Mutating a minibinder against transposase OrfA

The target is bacterial transposase OrfA.

Target sequence: MKAKDVLKIMGITRSHLSRLVKQGKIGVTKQPNGYYVYNAEDVYNYVGRKRRNLNVIYARVSSNKQKADLARQIETLENFCLAQGIKIDQVFSDIASGINFDKRKQFFSLLDLIINGQVEKAFKIQNVKNSSALFR

Starting binder: EENFEFGLLDLIEELLEIVEELLKETSDSSEEIRERKRELKQAAKDLKEAKKEFKEADGGGDERAKKKLMKRLKILLKAFKKFMRARKQ

Computed backbone of the complex, before any changes:
Amino acid sequence: MKAKDVLKIMGITRSHLSRLVKQGKIGVTKQPNGYYVYNAEDVYNYVGRKRRNLNVIYARVSSNKQKADLARQIETLENFCLAQGIKIDQVFSDIASGINFDKRKQFFSLLDLIINGQVEKAFKIQNVKNSSALFR
Amino acid sequence: EENFEFGLLDLIEELLEIVEELLKETSDSSEEIRERKRELKQAAKDLKEAKKEFKEADGGGDERAKKKLMKRLKILLKAFKKFMRARKQ
Repeated sequence: MKAKDVLKIMGITRSHLSRLVKQGKIGVTKQPNGYYVYNAEDVYNYVGRKRRNLNVIYARVSSNKQKADLARQIETLENFCLAQGIKIDQVFSDIASGINFDKRKQFFSLLDLIINGQVEKAFKIQNVKNSSALFR
Repeated sequence: EENFEFGLLDLIEELLEIVEELLKETSDSSEEIRERKRELKQAAKDLKEAKKEFKEADGGGDERAKKKLMKRLKILLKAFKKFMRARKQ
């Protein structure tokens, strides 16, 4: 895709496109004739992608004997979010002790979503307020 | 009043606790394990420093400190995954 078409499709300045290339967000290849060709997939992903800002729940219990408690945690969180007018998009849960990281698969799945910028709000049962730094 | 919303710092604190306990629990059974432990310890130290800087800059330098914090978090996750693979061998 030629630079002129990229600027038109994206509705950005030439300097902004240069920054996106330097940041690795838009791929570019130099042709044998000396012209630059931009990766069309990257361009259309940049303009056409609607980021899902997900609202999520995380819940954990230490053993299978606590499955009813796990269900109560999720219900408590769902009711809290409903009362706030917040729709929950995904629920992540683990049956694992605090140190049994081998069984914390959904905790790490949630973490991957967060570092990819896909989570708006996250909720869990906690006894102490300890954070003002939200994901947004 | 109850507030069940949690953020990036809460997540990082929980992750650092998991990593710290994992490091204490795993013996130095091989040279690969020792190297992966060293890498994971360094990544955890760097994330703690970035967390401290982010908390101190929250009102004045949020975006830069947040980007550094996210970078250190990604490095820790890579070191953690490498350590977990080495531990399974």

All structures and outcomes here are computed predictions, with no binding measurements behind them.

Round 1 tries Glu5Asp/Leu11Glu in the binder's first helix. Glu5 forms a salt bridge with target Lys121, and Leu11 rests on target Phe107, Leu111 and Ile114. The modelled interface deteriorates. The binder shifts, Asp5 loses the bridge, and Glu11 pairs with target Lys124 but leaves Leu111 and Ile114. A carboxylate probably suits that hydrophobic patch poorly, though either mutation could be responsible.

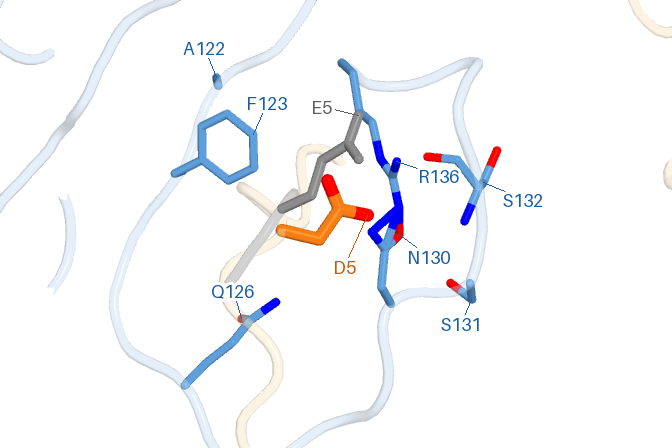
Glu5Asp near target Ala122, Phe123 and Gln126, with the old side chain gray, the new one orange and target residues blue. Throughout, dashed lines are the polar contacts of just the one model drawn; some don't hold up in repeat predictions, and the text doesn't count them.

Round 2 makes Glu13Lys/Glu14Asp/Lys81Arg. Glu13 grazes target Asn130, while Glu14 and third-helix Lys81 pair with target Arg104 and Asp112, respectively. The score is essentially unchanged, and the starting binder remains the working design. In a shifted pose, Lys13 has no steady partner, Asp14 switches to target Lys124 and Arg81 keeps its bridge. Preserving the charges at 14 and 81 may be enough.

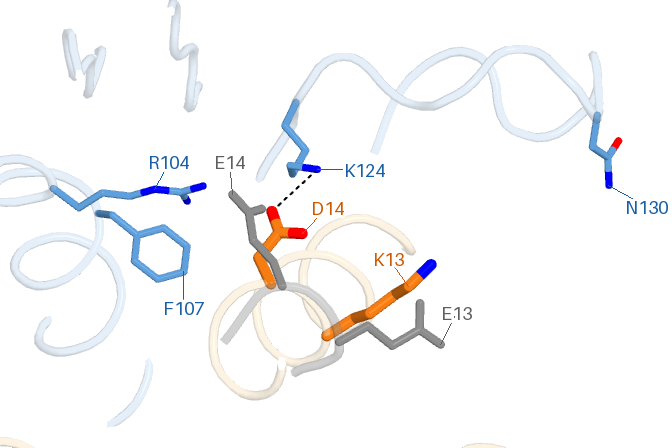
Glu14Asp and Glu13Lys with target Arg104, Phe107, Lys124 and Asn130.

Round 3 introduces Phe4Glu/Glu13Asp/Lys74Arg. Phe4 lies against target Thr76, Leu77, Phe80, Lys124 and Ile125, Glu13 is peripheral, and Lys74 leans on target Ile115. The modelled interface holds level, so nothing is adopted. Glu4 and Asp13 make no lasting contact, while Arg74 adds a hydrogen bond to the Ile115 backbone. The binder resettles with Leu11 reaching target Leu110, which may offset the lost aromatic packing.

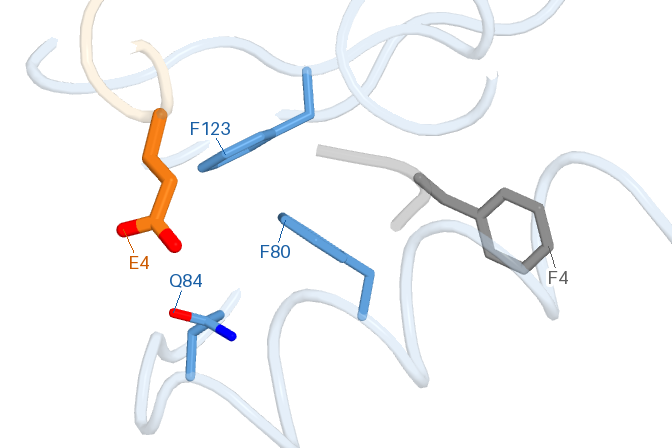
Phe4Glu near target Phe80, Gln84 and Phe123, with the old binder overlaid on the new pose.

Round 4 tests Asp10Ser/Glu14Tyr. Asp10 hydrogen-bonds to target Ser131, and Glu14 lies on target Phe107 while pairing with Arg104. The variant is inferior by the score. Ser10 loses its partner, and Tyr14 retains Phe107 and hydrogen-bonds to target Arg60. That neutral bond may be poor compensation for removing two acids beside a basic part of the target.

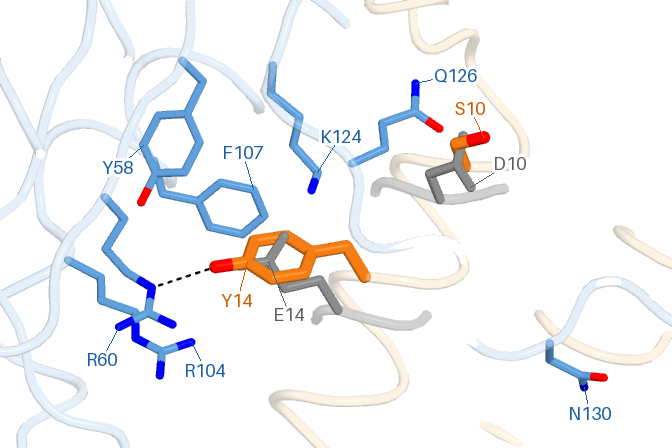
Glu14Tyr and Asp10Ser near target Arg60, Arg104, Phe107 and Lys124.

Round 5 is Gly7Ser/Glu13Asp. Gly7 brushes target Ser131 and Ala133 through Phe135, and Glu13 skims target Asn130. By the score, this pair is inferior. Neither new residue finds a steady partner, and binder Glu5 loses its hydrogen bond to target Gln126. Since Asp13 was tolerated in round 3, suspicion falls on the serine, whose hydroxyl may be awkward so near the target.

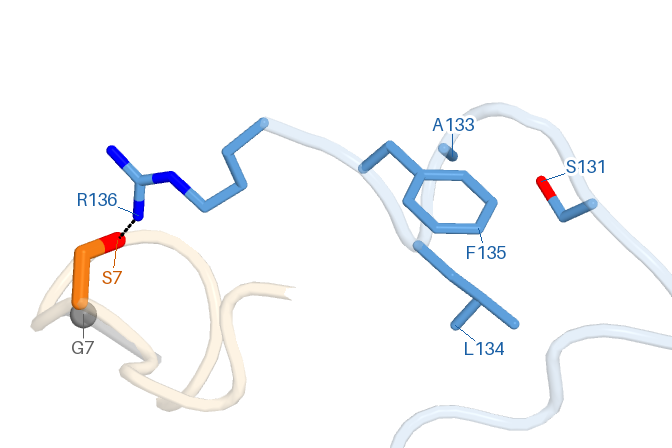
Gly7Ser beside target Ser131, Ala133, Leu134 and Phe135.

Round 6 combines Leu11Gly/Asp58Ala. Leu11 covers target Phe107, Leu111 and Ile114, whereas Asp58, in the second helix, has no regular target contact. Here the modelled interface deteriorates. Gly11 scarcely reaches Phe107, and Ala58 stays uninvolved. The likelier cause is the glycine, which removes hydrophobic packing and tends to loosen helices.

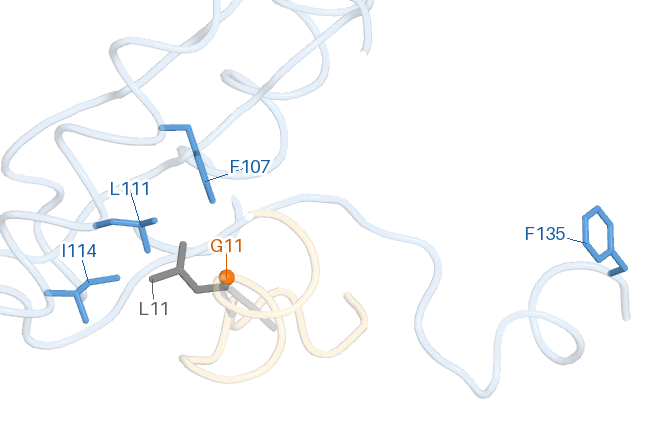
Leu11Gly facing target Phe107, Leu111, Ile114 and Phe135.

Round 7 brings Glu5Leu/Phe54Trp. Glu5 engages target Lys121, Phe123, Gln126 and Leu134, and second-helix Phe54 touches target Ala133. The result is comparable by the score and is not retained. As the binder moves, Trp54 loses contact and Leu5 settles on target Ile114 and Val119 through Ala122. New packing apparently can substitute for the Glu5 salt bridge.

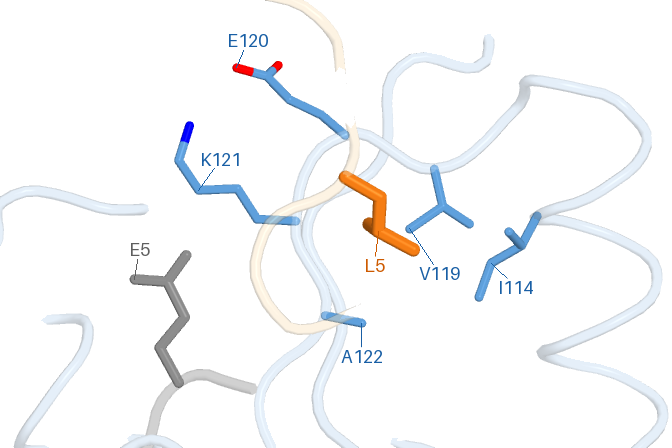
Glu5Leu against target Ile114 and Val119 through Ala122, with the old binder overlaid on the new pose.

Round 8 pairs Phe6Val/Glu14Trp. Phe6 contacts target Tyr58, Ala122, Phe123, Lys124 and Phe135, and Glu14 bridges to target Arg104. The modelled interface deteriorates sharply. The pose changes, with Val6 keeping only Ala122 and Lys124, and Trp14 spreading over target Tyr58, Phe107 and Lys124. As in round 4, an aromatic replaces the acid at 14, so lost charge pairing is a plausible cause, perhaps compounded by valine's smaller surface.

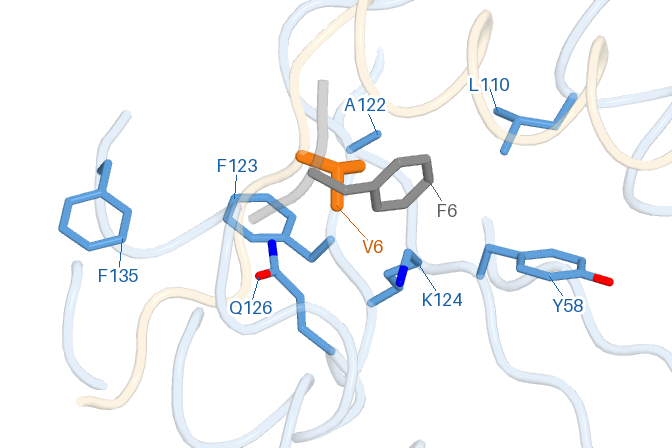
Phe6Val among target Tyr58, Ala122, Phe123, Lys124 and Phe135.

Round 9 applies Glu2Met/Glu5Tyr/Phe6Lys. Glu2, in the binder's opening loop, grazes target Phe80, while Glu5 and Phe6 sit along the target strand containing Lys121 to Phe123. The score stays about even, and the working design stands. Met2 now rests on Phe80, Tyr5 has no steady contact, and Lys6 touches only target Phe135. The binder repositions and its Leu8 gains target Ile114, suggesting that this end of the helix has several workable arrangements.

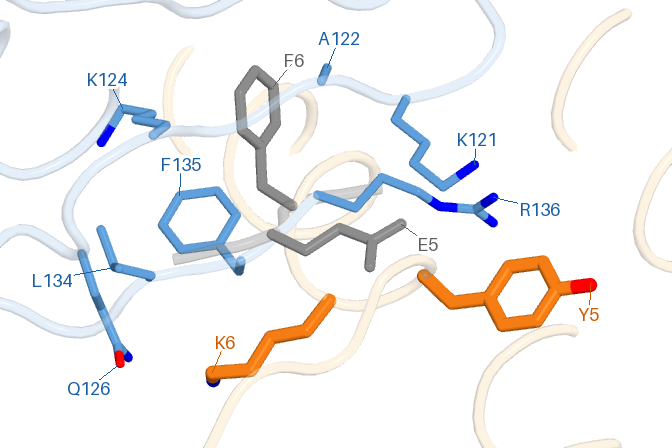
Phe6Lys and Glu5Tyr near target Lys121, Ala122, Leu134 and Phe135.

Round 10 tries Leu22Ala/Lys66Gln/Leu73Lys. Leu22 touches target Phe101. In the third helix, Lys66 hydrogen-bonds to the backbone of target Phe135 and Arg136, and Leu73 meets target Ile115. The combination is inferior by the score. In an altered pose, Ala22 trades Phe101 for target Ile99, Gln66 disengages, and Lys73 pairs with target Asp112 while lying on Leu111 and Ile115. The new bridge may not repay the loss of two leucines and the backbone bonds.

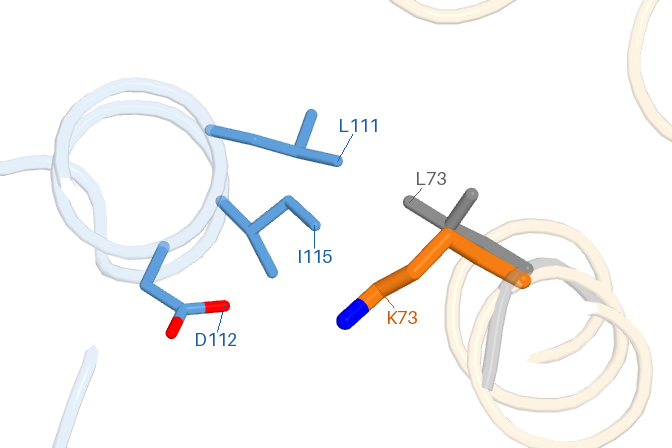
Leu73Lys beside target Leu111, Asp112 and Ile115, with the old binder overlaid on the new pose.

Round 11 makes Glu1Tyr/Asn3Tyr/Gly7Ala. Glu1 has no steady target contact, Asn3 skims target Gln126 and Lys129, and Gly7 brushes the target around Ala133. The modelled interface improves, and this becomes the working design. Tyr1 stays free, Tyr3 lies on target Phe80 and Phe123, and Ala7 meets target Ala122. The binder shifts, its Phe4 leaving Phe80 for target Val119 and its Glu14 gaining a bridge to target Lys124. Aromatic packing and a small, helix-favoring methyl group could both contribute.

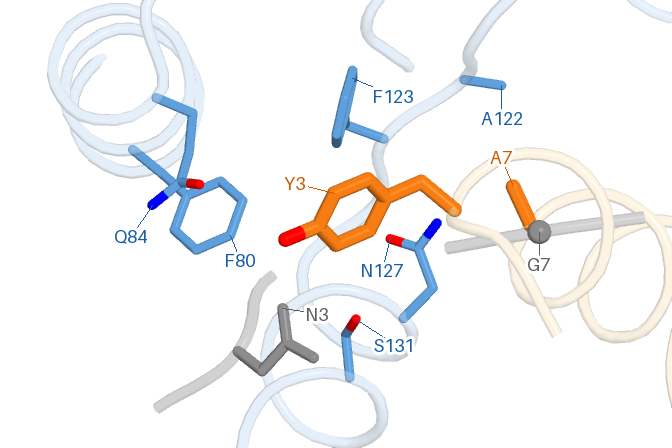
Asn3Tyr and Gly7Ala near target Phe80, Ala122, Phe123 and Asn127, with the old binder overlaid on the new pose.

Round 12 adds Glu21Ala/Lys81Arg. Glu21 lies against target Ile99, and Lys81 pairs with target Asp112. This variant is superior by the score, so both mutations carry forward. Ala21 and Arg81 keep the same partners, leaving the gain unexplained by contacts alone. Alanine may suit the nonpolar Ile99 better than an acid does, and arginine may make a better bridge, although round 2 included it without a net gain.

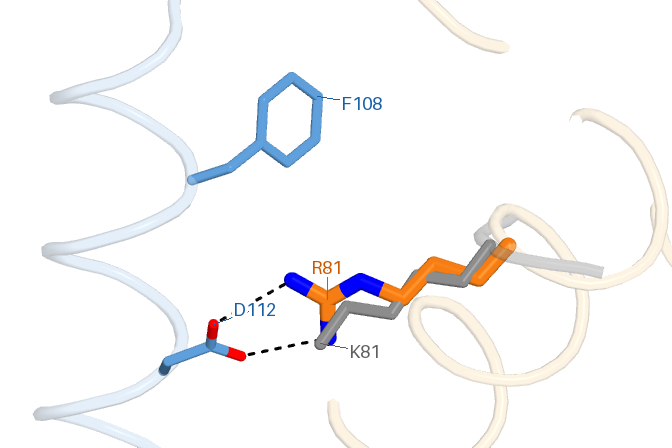
Lys81Arg with target Phe108 and Asp112.

Round 13 tests Leu11Phe/Glu14Asp/Glu49Ala. Leu11 now sits against target Phe107, Leu110 and Lys124, Glu14 bridges target Arg104 and Lys124, and second-helix Glu49 has no steady target partner. The modelled interface deteriorates. Phe11 adds target Tyr58, Ile114 and Ala122, Asp14 keeps both bridges, and Ala49 remains uninvolved. More contact is not necessarily a better fit: the ring may crowd the site, though the other mutations cannot be excluded.

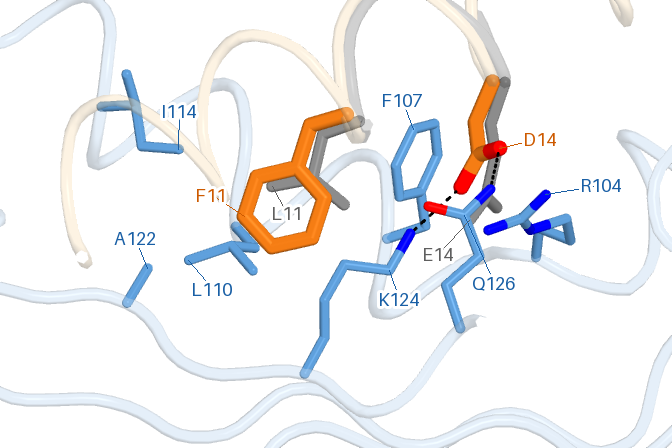
Leu11Phe and Glu14Asp with target Arg104, Phe107, Leu110, Ile114 and Lys124.

Round 14 introduces Leu15Arg/Arg81Leu. Leu15 nestles among target Phe107, Phe108 and Leu111, and Arg81 pairs with target Asp112. The variant is far inferior by the score. No reliable placement of the binder emerges, so new contacts cannot be assigned. Putting a charge into a hydrophobic cluster while removing a salt bridge plausibly accounts for this.

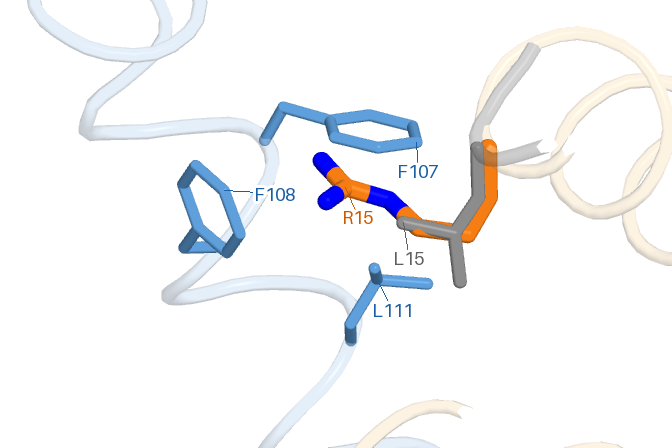
Leu15Arg at target Phe107, Phe108 and Leu111.

Round 15 combines Ala7Gly/Leu15Ser. Ala7 touches target Ala122 and Asn127, and Leu15 occupies the same hydrophobic cluster. The modelled interface deteriorates severely. The binder moves, Gly7 loses steady contact, and Ser15 only grazes target Phe107 and Leu111. Glycine was workable at 7 in the starting binder, so together with round 14 this points toward a need for nonpolar bulk at 15.

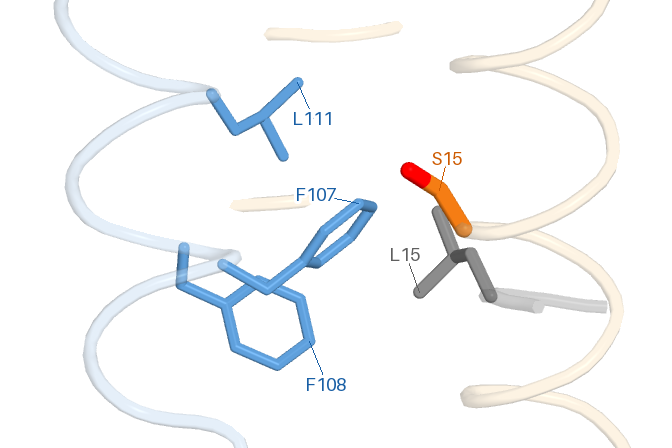
Leu15Ser facing target Phe107, Phe108 and Leu111.

Round 16 is Phe6Gln/Ala7Glu/Glu17Ala. Phe6 now contacts target Asn127, Ser131 and Leu134, Ala7 meets target Ala122 and Asn127, and Glu17 skims target Ile99. The outcome is inferior by the score. Gln6 merely brushes Asn127, Ala17 stays marginal, and Glu7 hydrogen-bonds to Asn127 while pressing on target Ala122 through Lys124. Lost ring packing or a charge in close quarters could outweigh the added bond.

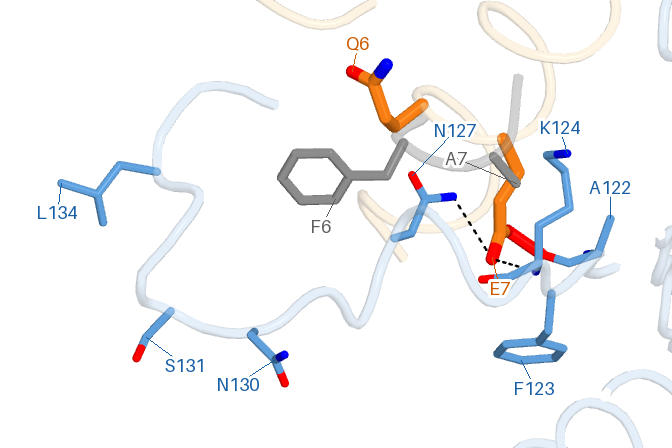
Ala7Glu and Phe6Gln near target Ala122, Lys124, Asn127 and Leu134.

Round 17 applies Phe6Arg/Asp10Gly/Glu14Asp. Phe6 lies on the target around Ser131, Asp10 touches target Lys124 and Gln126 and bonds to the Asn127 backbone, and Glu14 holds its two bridges. The modelled interface deteriorates greatly. Arg6 has only a backbone hydrogen bond with Gln126, Gly10 hardly reaches Lys124, and Asp14 bridges to target Arg104 alone. Several polar links vanish along with the ring's packing, and glycine may also weaken the helix.

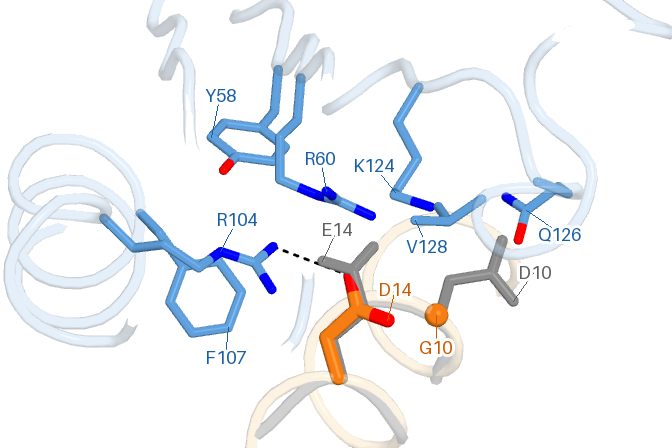
Glu14Asp and Asp10Gly near target Arg104, Phe107, Lys124 and Gln126.

Round 18 makes Leu22Asp/Leu77Pro/Phe80Leu. Leu22 touches target Phe101. In the third helix, Leu77 covers target Phe108, Leu111 and Ile115, and binder Phe80 meets target Phe101 and Phe108. By the score, the variant is inferior. In a shifted pose, Asp22 hydrogen-bonds to the Phe101 backbone, Pro77 retains only Leu111, and Leu80 keeps both partners. Thinner hydrophobic cover and a proline within a helix are likely costs.

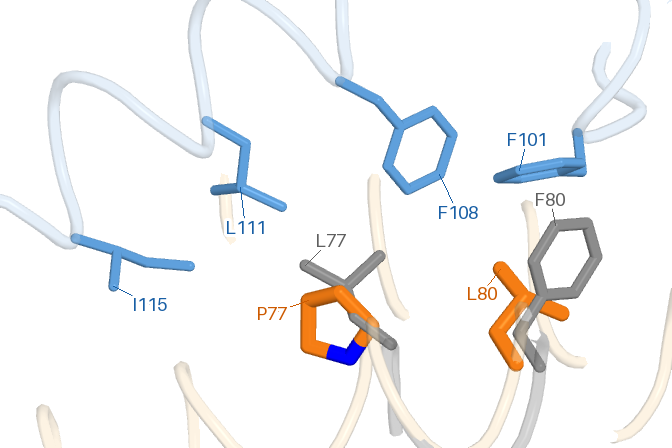
Leu77Pro and Phe80Leu against target Phe101, Phe108, Leu111 and Ile115.

The best design overall comes from round 12 and carries Glu1Tyr/Asn3Tyr/Gly7Ala/Glu21Ala/Lys81Arg. It is far superior to the start by the score, and its interface is predicted with confidence.

Final binder: YEYFEFALLDLIEELLEIVEALLKETSDSSEEIRERKRELKQAAKDLKEAKKEFKEADGGGDERAKKKLMKRLKILLKAFRKFMRARKQ

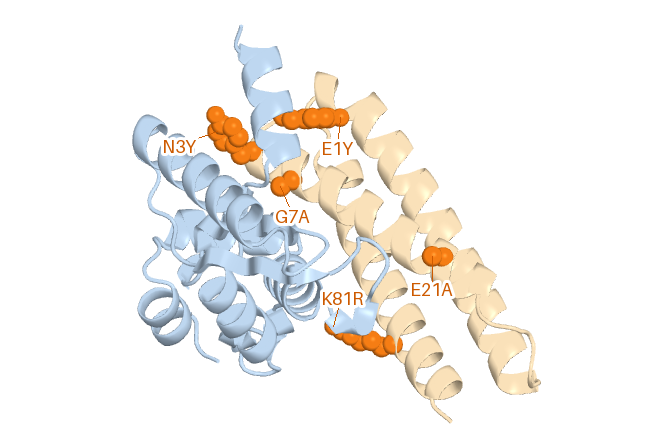
The final complex, with the target pale blue, the binder pale orange and side chains differing from the start as orange spheres.

The predictions favor a binder whose first and third helices cover the target's hydrophobic surface of Ile99, Phe101, Phe107, Phe108, Leu110, Leu111, Ile114 and Ile115. Binder Leu11 and Leu15 appear central, supported by Ile18, Leu22, Leu73, Leu77, Phe80 and Met84, with alanine at 21. Around that core, the models favor an acid at binder 14 for target Arg104 and Lys124, aspartate at 10 for the target Asn127 backbone, and a base at 81 for target Asp112.

Near the binder's N-terminus, the preferred arrangement has tyrosine at 3 against target Phe80 and Phe123, and alanine at 7 against target Ala122. Phenylalanine at 6 is worth keeping in this pose, although the starting design tolerated lysine there, and positions 4, 5 and 13 also accepted changes. Since mutations always came in groups, these individual preferences are inferences. The predictions argue against polar residues at 7 or 15, a charged, tiny or aromatic residue at 11, aromatics at 14, loss of the acid at 10, and proline at 77.